Minibinder design against a methyltransferase type 11 domain-containing protein

The binder covers a surface of the methyltransferase type 11 domain-containing protein where largely nonpolar strand residues lie between loops, with charged side chains around the edges. It is a 64-residue minibinder that meets this surface with five strands and a loop. All structures and binding outcomes here are predicted by computation, and none comes from an experiment.

Target sequence: MTRGSLQRRPRGSGDSMRRDVLDLRAFYASPLGRVARTMLTRKVEEAWGDTRDLDVLGVGYATPFLDAARAKARRVVAAMPAQQGVEVWPQGGRNQACLVEDAALPLPNALFDRVLAVHALEEADDPAALLAEIGRVMAPTGRLIVAVSSRDGVWAGAERTPFGHGRPYSRSQLESLIREAELEPAGWTRALYVPPLAAMSSWAEGFEQVGATLWPRFAGVILMEAIKQTFAVKPRGHRARARVFAPGVLLPSPAGPTPARQTGERPVPVNTAPVHKAPSGLDR

Starting binder sequence: MTKIETKNQEVYIIKEGDNLFTFAFYKKSKEFIAHRIKKVGDDVEIIDIEEEEFLKILKKKEKR

This is the structural model for those sequences.
């Protein structure tokens, strides 16, 4: 019994486009949700590597992808937008989730070394403002990963999943939005090639391997890595050449460069070589 | 004070000095989550608070 009056109301930009936190939790407990969790987590962990001693922030509904970070990082905070709702995370332990207003994060400047935004931009009232706030709370050497529903993928129309709600993005739209927020794209990749059908979830690994080669544009998700914009006064390595796009791959954050030690025949402690994190190591 | 209603939650957000107090009440289960978020120097402190403590803050704010 469909009523035409429901079709006359503007599908509200910002009012009913947000996924509820309980629906998101239920999705990630489903067979398709576990596939999405697996494929996106794989990309995030490849990019982040070891998170020991780092401050990590999740924005939106990022908690399905943060278990490894929660085990190793100095701290993980999951900031859940008020319009989406909040839940306790982790279940059964000390809560690390908090409720925040969209684009007004109650967090200090320059704190977080890693930020993951998932189910955040598609439903934000002002995605550029949200990204600007994320940039504000990022440490100077921090790295952001934004995962969004791909406009070209079949998941963008899959309304039974969270990826079928909100505004999907093309790679170029996401890149432009990141630059508008005074962040610099550092690379991107695609993930989630299985069609959004529960019956096909057991074939997800096959779809992931084959889809990236045969139909790369149909991936359900784009993940883009971003860093804070800097003035390029003296180009060197990653910063100077800014691998803005590594097609099909997120650029891993340079782990702070290994001290200038060699893996020769006799390991020698490198107590005189510079030991630095990404900001100083990227200069040499 | 900000009040937001979602599909499953009523949400209240109160800023007071350096503190942000948040409360989410689940409509069906009657469960709640309440936090105090405070910037401390260059860091942040996030603490779960009891519903009674948040309700005191809410009542105080509404009288002003």
């Amino acid at each position: 019994m469909t009523r035409g009056s429901l079709q006359r109301r503007p599908r509200g930009s910002g009012d009913s486009m947000r996924r509820d936190v309980l629906d998101l939790r239920a999705f990630y407990a489903s067979p398709l949700g576990r596939v999405a969790r697996t494929m996106l987590t794989r990309k995030v962990e490849e990019a982040w590597g070891d998170t020991r001693d780092l401050d990590v922030l999740g924005v939106g509904y990022a908690t399905p992808f943060l278990d490894a970070a929660r085990a190793k990082a100095r701290r993980v905070v999951a900031a859940m937008p008020a319009q989406q709702g909040v839940e306790v995370w982790p279940q059964g332990g000390r809560n690390q989730a908090c409720l925040v207003e969209d684009a007004a994060l109650p967090l200090p400047n320059a704190l977080f070394d890693r930020v993951l935004a998932v189910h955040a931009l598609e439903e934000a009232d002002d995605p550029a403002a949200l990204l600007a706030e994320i940039g504000r709370v990022m440490a100077p050497t921090g790295r952001l990963i934004v995962a969004v529903s791909s406009r070209d993928g079949v998941w963008a129309g899959a309304e039974r999943t969270p990826f079928g709600h909100g505004r999907p993005y093309s790679r170029s739209q996401l890149e432009s939005l990141i630059r508008e927020a005074e962040l610099e794209p550092a690379g991107w990749t695609r993930a989630l090639y299985v069609p959004p059908l529960a019956a096909m979830s057991s074939w997800a690994e096959g779809f992931e391997q084959v889809g990236a080669t045969l139909w790369p544009r149909f991936a359900g998700v784009i993940l883009m890595e971003a860093i804070k914009q800097t003035f390029a006064v003296k180009p060197r390595g990653h910063r100077a050449r800014a691998r803005v796009f590594a097609p099909g791959v997120l650029l891993p954050s340079p782990a702070g460069p290994t001290p200038a030690r060699q893996t020769g025949e006799r390991p020698v402690p490198v107590n005189t070589a510079p030991v630095h994190k990404a900001p100083s190591g990227l200069d040499r | 004070m900000t009040k937001i209603e979602t599909k499953n939650q009523e949400v209240y957000i109160i800023k007071e000095g350096d503190n942000l107090f948040t409360f989410a009440f689940y409509k069906k289960s009657k469960e709640f989550i309440a936090h105090r978020i405070k910037k401390v120097g260059d860091d942040v402190e996030i603490i779960d608070i009891e519903e009674e403590e948040f309700l005191k803050i809410l009542k105080k704010k509404e009288k002003r």

At the start, binder V11, I13 and T22 rest against target L99, while binder H35, I37 and I46 gather around target C98. The loop after the binder's first strand reaches target D20, L22 and D23. Each variant makes substitutions in the current lead, initially this starting binder, and is compared with it.

1. With N8Q and I37V, computed binding goes down, and the starting design remains the lead. In the binder's loop, Q8 still lies against target D20 and L22, hydrogen-bonds to D20 through its backbone and adds a bond to D23. On strand 4, V37 keeps target C98 and P106 as partners, but binder I33 loses touch with target V86. Either the longer amide or the smaller nonpolar side chain may fit less well.

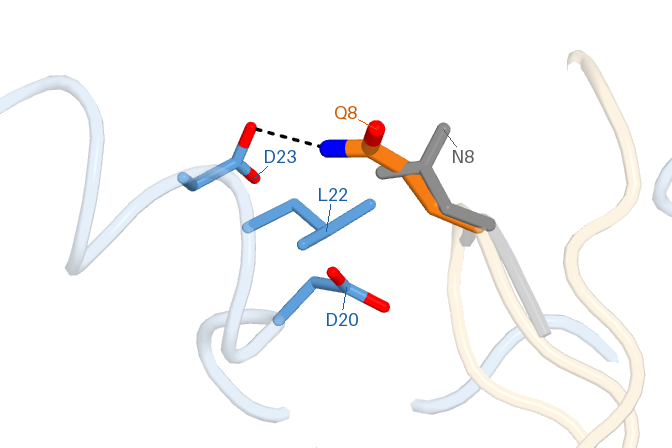
N8Q beside target D20, L22 and D23, with the old binder laid onto the new pose, the old side chain gray, the new one orange and target residues blue. In every panel, a dashed line is a polar contact in that particular model; the text goes by what most predictions agree on, which may be fewer bonds.

2. T22I and I46F make the modelled interface deteriorate sharply, and both are dropped. In the lead, T22 on strand 3 touches target L99, and I46 on strand 5 sits against target V77 and C98. The variant cannot be placed reliably, so its contacts are unknown. Added bulk against the target's strands is a plausible cause, though neither substitution is tested alone.

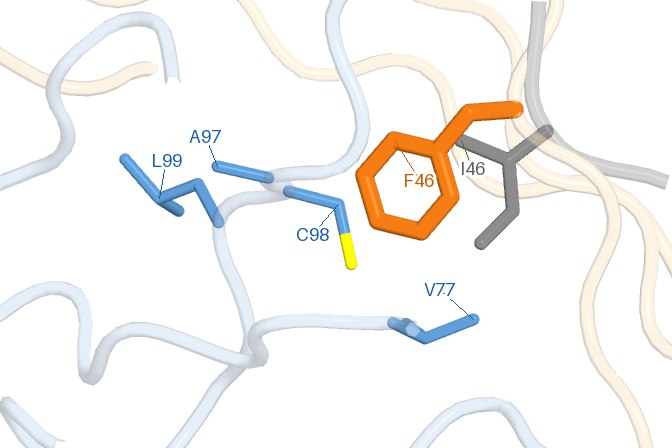
I46F laid onto the earlier design's pose, near target V77, A97, C98 and L99.

3. With T2K and N8S, the modelled interface improves, and this variant becomes the current lead. T2 on strand 1 only grazes target E101, whereas K2 lies against it and forms a salt bridge. S8 hydrogen-bonds to target D20 through both side chain and backbone and stays in contact with target L22. A long basic side chain and a small hydroxyl donor each suit an acidic partner, so both may contribute.

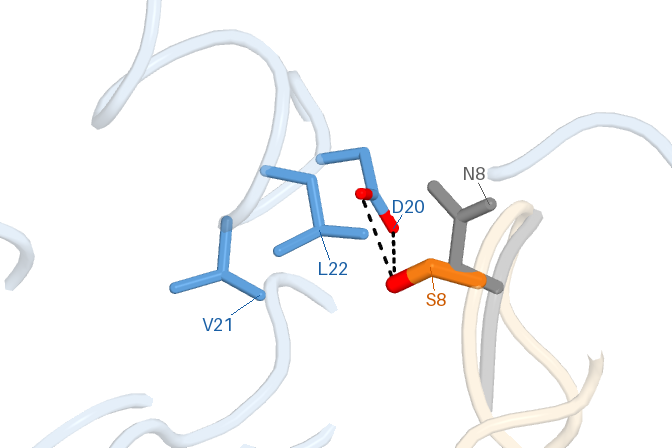
N8S with target D20, V21 and L22.

4. F25Q and F32Y send computed binding up, and both join K2 and S8 in the current lead. Neither position, on strands 3 and 4 respectively, has a steady target contact before or after. Elsewhere, binder H35 loses its hydrogen bonds to target N95 and the backbone of A97. The contacts do not explain the gain; the more polar side chains might act through the binder's own structure.

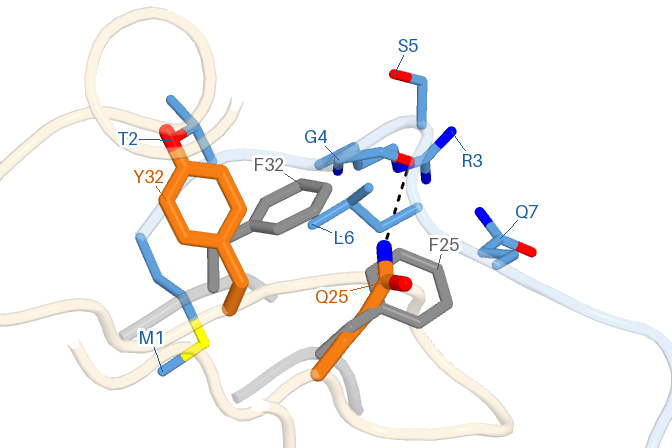
F25Q and F32Y, with target residues M1 through Q7.

5. After K7Y and A24V, computed binding goes down steeply, so the lead stands. Y7 keeps the loop's contact with target D20 but cannot form the salt bridge that K7 makes with target D23. On strand 3, A24 only brushes target V86 and L99, while V24 presses against both, and the binder shifts. The lost charge pair, crowding at position 24 or both could be responsible.

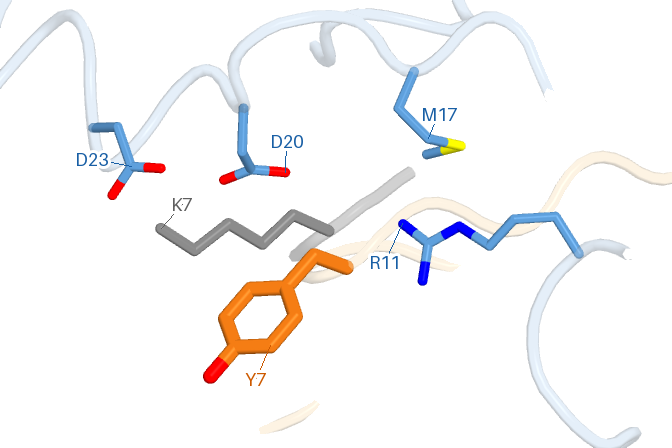
K7Y among target R11, M17, D20 and D23.

6. S8N and A24I cause the modelled interface to deteriorate greatly, and neither is kept. N8 still hydrogen-bonds to target D20 but lacks the backbone bond of S8, and I24 contacts target L99 alone. As the binder moves, its T6 loses a hydrogen bond to target D20, while its H35 and D48 gain bonds to the target's L99 backbone and N95, respectively. Enlarging A24 again accompanies a shift and a large loss, which suggests limited room there.

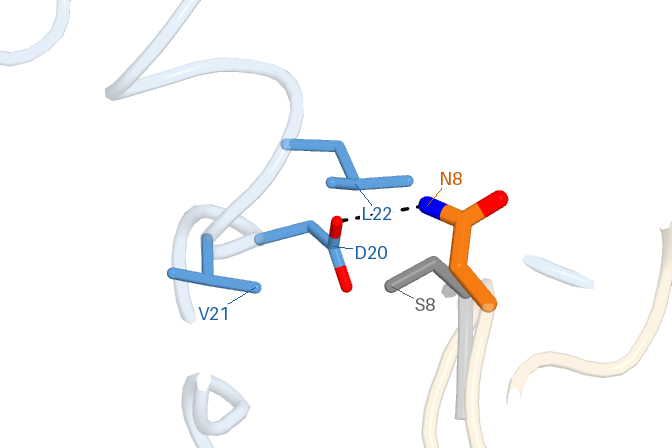
S8N next to target D20, V21 and L22.

7. E31D and E51K leave computed binding about the same, and the current lead is retained. Position 31 on strand 4 and position 51 in the binder's helix make no lasting target contact in either form. Although the pose changes, shortening one acid and reversing the charge of the other appear to matter little.

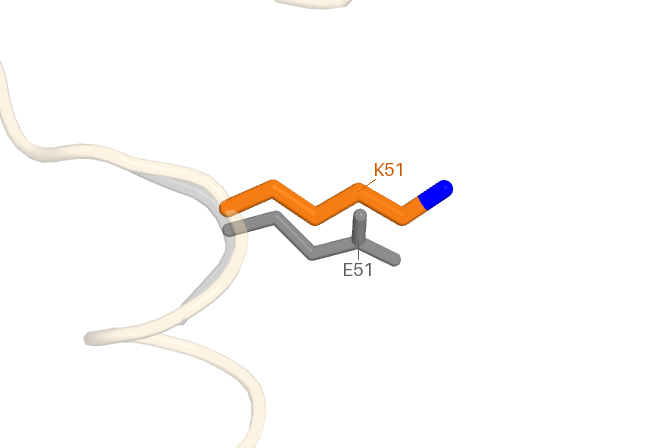
E51K, with the old binder laid onto the new pose and no target residue close enough to draw.

8. With I13L and Y32E, the modelled interface deteriorates severely, and the pair is discarded. In the lead, I13 on strand 2 touches target L99 and E101, while Y32 has no regular partner on the target. No dependable pose emerges for the variant. Leucine's different branching may fit poorly at target L99, or glutamate may support the binder's fourth strand less well than an aromatic residue.

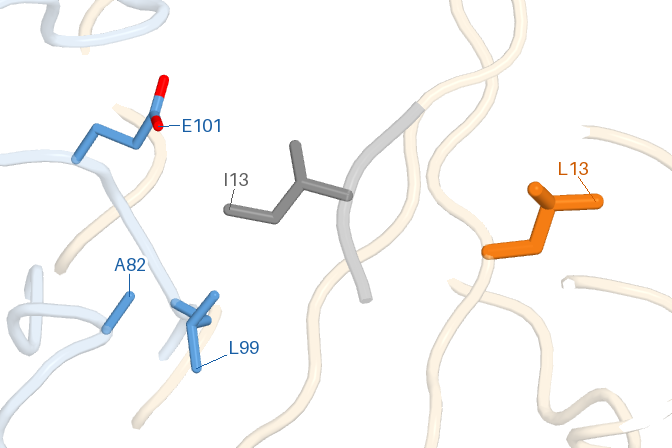
I13L laid onto the earlier design's pose, with target A82, L99 and E101.

9. V11I and E31D produce no clear change in computed binding and are not carried forward. On strand 2, I11 retains valine's contact with target L99 and also reaches target A82, in a shifted pose. D31 again has no steady partner. Position 11 seems to accept a slightly larger nonpolar side chain without evident benefit.

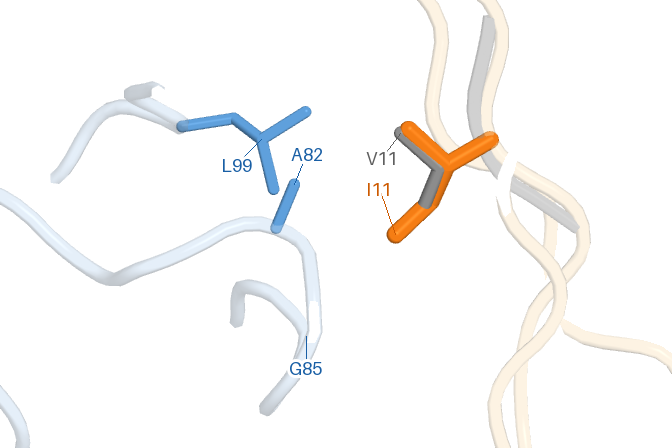
V11I near target A82, G85 and L99, with the old binder laid onto the new pose.

10. With K3R and E10I, the modelled interface is about as good as before, so the lead stays. Unlike K3, R3 on strand 1 settles against target P10 and S13, while position 10 on the binder's second strand remains uninvolved. Binder E5 gains a backbone-to-backbone hydrogen bond with target S16, which binder T6 now touches. E5 also approaches target D15, and repulsion between these acids may offset the additions.

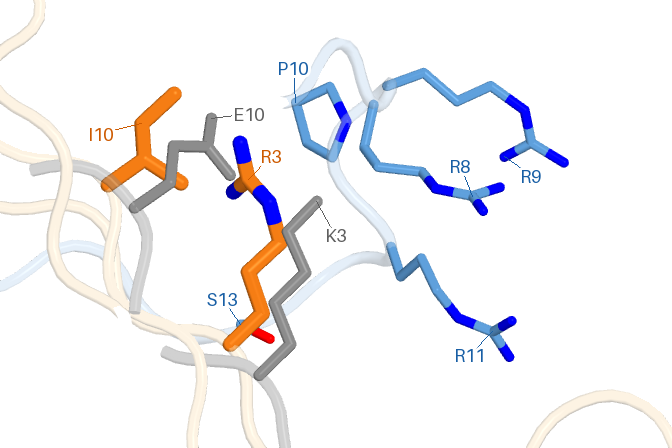
K3R and E10I, with target R8, R9, P10, R11 and S13.

11. K3I and Y26D keep computed binding roughly level, and neither is adopted. Y26 on strand 3 lies against target L22 and hydrogen-bonds to the backbone of target V86; the shorter D26 merely grazes L22. Meanwhile, I3 meets target P10, binder E5 and T6 again engage target S16, and E5 nears the like charge of target D15. Gains may balance losses, or the tyrosine may contribute little.

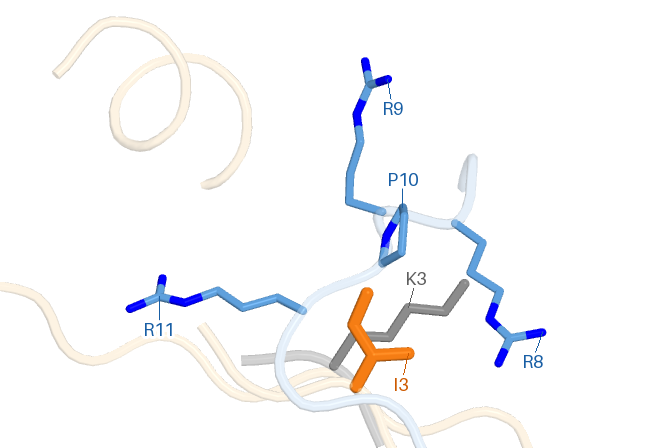
K3I alongside target R8, R9, P10 and R11.

12. With F23H and K39E, computed binding goes far down, leaving the lead in place. F23 on strand 3 has no steady target contact, while K39 on strand 4 lies along target P106, L107 and P108, close to the positive R136. Glutamate might be expected to relieve that repulsion, but the variant yields no trustworthy pose. An acid may suit this nonpolar loop poorly, or histidine at position 23 may disturb the binder's fold.

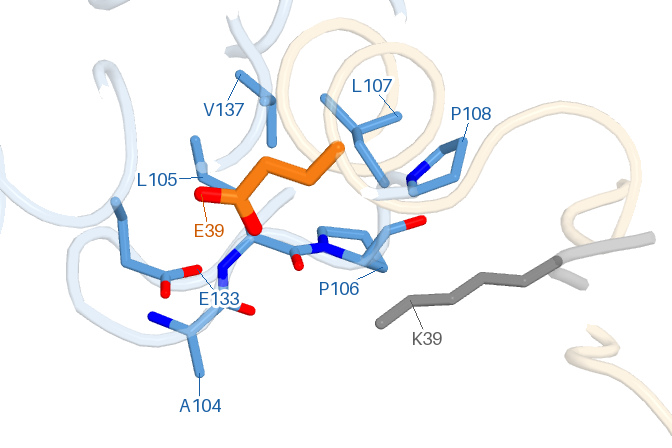
K39E laid onto the earlier design's pose, near target P106, L107, P108 and E133.

13. Y26K and I33M leave the modelled interface neither better nor worse, and the current lead holds. K26 gives up tyrosine's contacts with target L22 and V86, while M33 on strand 4 covers target V86, E87 and V88 as isoleucine does. Together with variant 11, this suggests that the contacts of Y26 are dispensable.

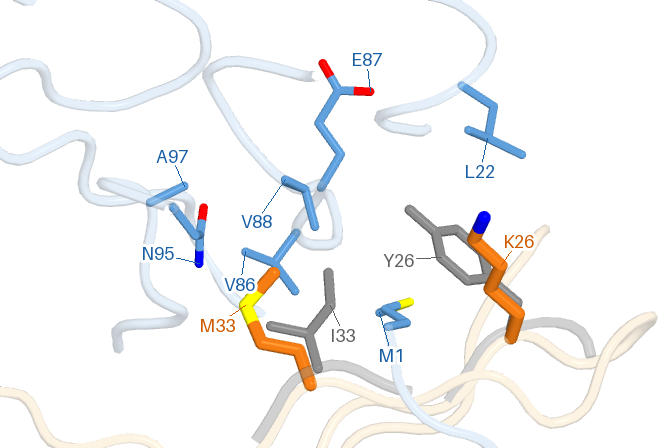
I33M and Y26K, with target L22, V86, E87 and V88.

14. Q9F and I46M bring computed binding down, and both are set aside. On strand 2, F9 touches target V21 and G85 but loses glutamine's hydrogen bond to the target's V86 backbone. M46 leaves target V77 for Q96 and A97 while retaining C98. In the altered pose, binder T6 and Y26 lose their hydrogen bonds, and binder H35 regains those to target N95 and A97. Weaker anchoring on the target's loops or the departure from V77 could explain the decline.

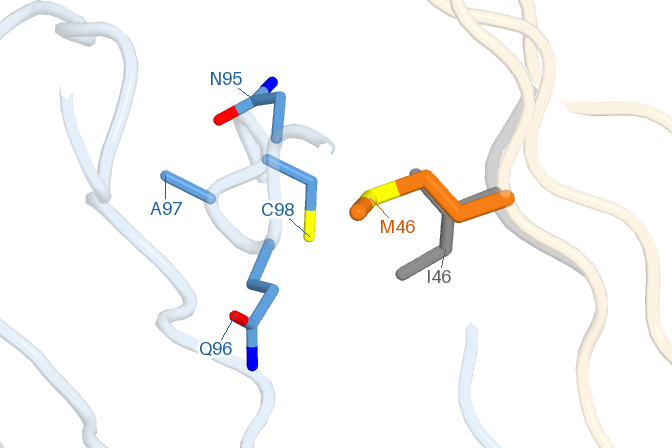
I46M by target N95, Q96, A97 and C98, with the old binder laid onto the new pose.

15. With K39Y and V44A, the modelled interface deteriorates markedly, and the lead is unchanged. Y39 preserves the contacts with target P106, L107 and P108 and adds a hydrogen bond to the L107 backbone. On strand 5, A44 keeps target P108 and gains a backbone bond to target R75, but loses valine's contact with L107. Binder H35 again bonds to target N95 and A97. These bonds apparently cannot compensate for reduced nonpolar coverage at position 44, a bulky ring at 39, or both.

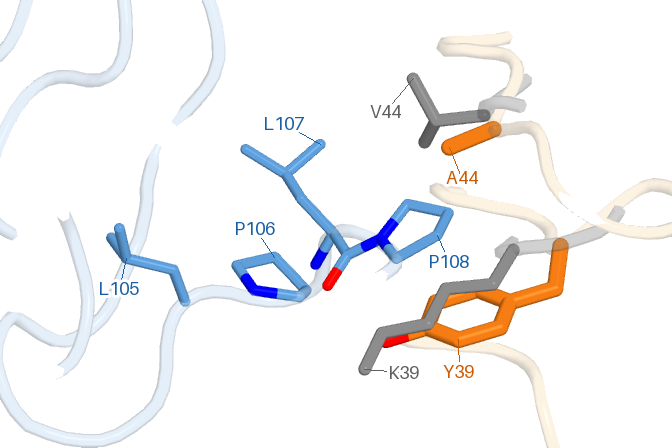
K39Y and V44A beside target L105 through P108, with the old binder laid onto the new pose.

16. K3T and K39L hold computed binding about steady and are not taken up. T3 makes only glancing contact with target R9, S13 and G14. L39 stays against target L107 and P108, losing both the P106 contact and the like-charge approach to target R136. Position 39 therefore seems not to need a positive charge; the aliphatic part of lysine may be what suits this loop.

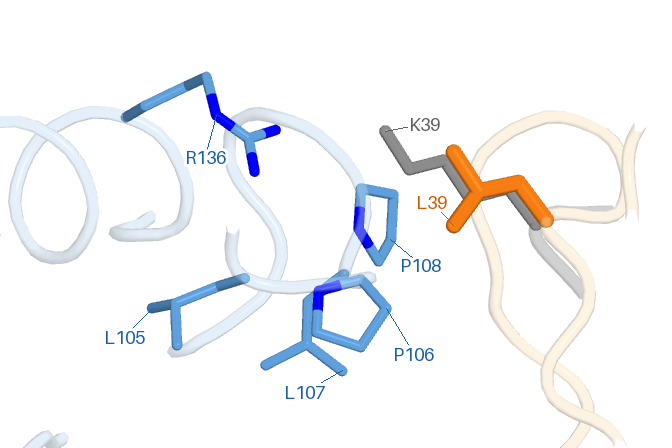
K39L with target L105, P106, L107, P108 and R136.

The best design overall is variant 4, which carries T2K, N8S, F25Q and F32Y. Its computed binding is far above that of the start, and its interface is predicted with confidence.

Final binder sequence: MKKIETKSQEVYIIKEGDNLFTFAQYKKSKEYIAHRIKKVGDDVEIIDIEEEEFLKILKKKEKR

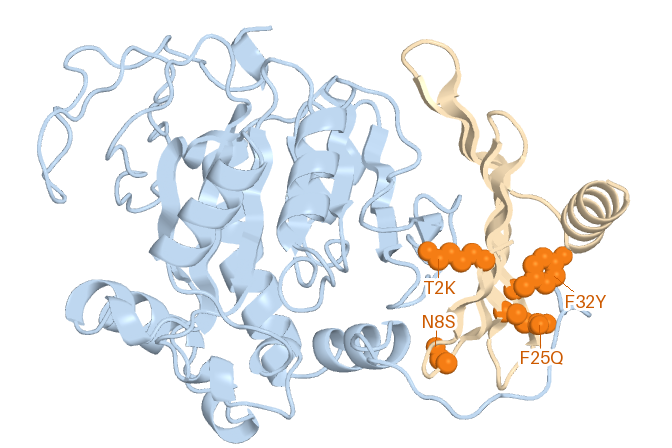
The whole final complex, with the target pale blue, the binder pale orange and the side chains that differ from the start as orange spheres.

The predictions favor a closely fitted, mostly nonpolar center: binder V11, I13 and T22 on target L99, binder H35, I37 and I46 on target C98, and binder L20, K39 and V44 along the target's P106 to P108 loop. At the edges, they favor lysines at binder positions 2 and 7 for target E101 and D23, a small hydrogen-bonding residue at 8 for target D20, and glutamine at 9 for the target's V86 backbone. Binder Q25 and Y32 are favored as a pair, for reasons the contacts leave open. Isoleucine at 11, methionine at 33, leucine at 39 and varied residues at 3 and 26 appear tolerated.

The predictions argue against added bulk at binder position 24 and, less certainly, against enlarging 22, shrinking 37 or 44, replacing I13, F23 or I46, or placing an acid at 32 or 39 or a ring at 39. Because the substitutions come in pairs, these preferences remain inferences. Extra hydrogen bonds alone are a poor guide, since several variants gain them while computed binding goes down.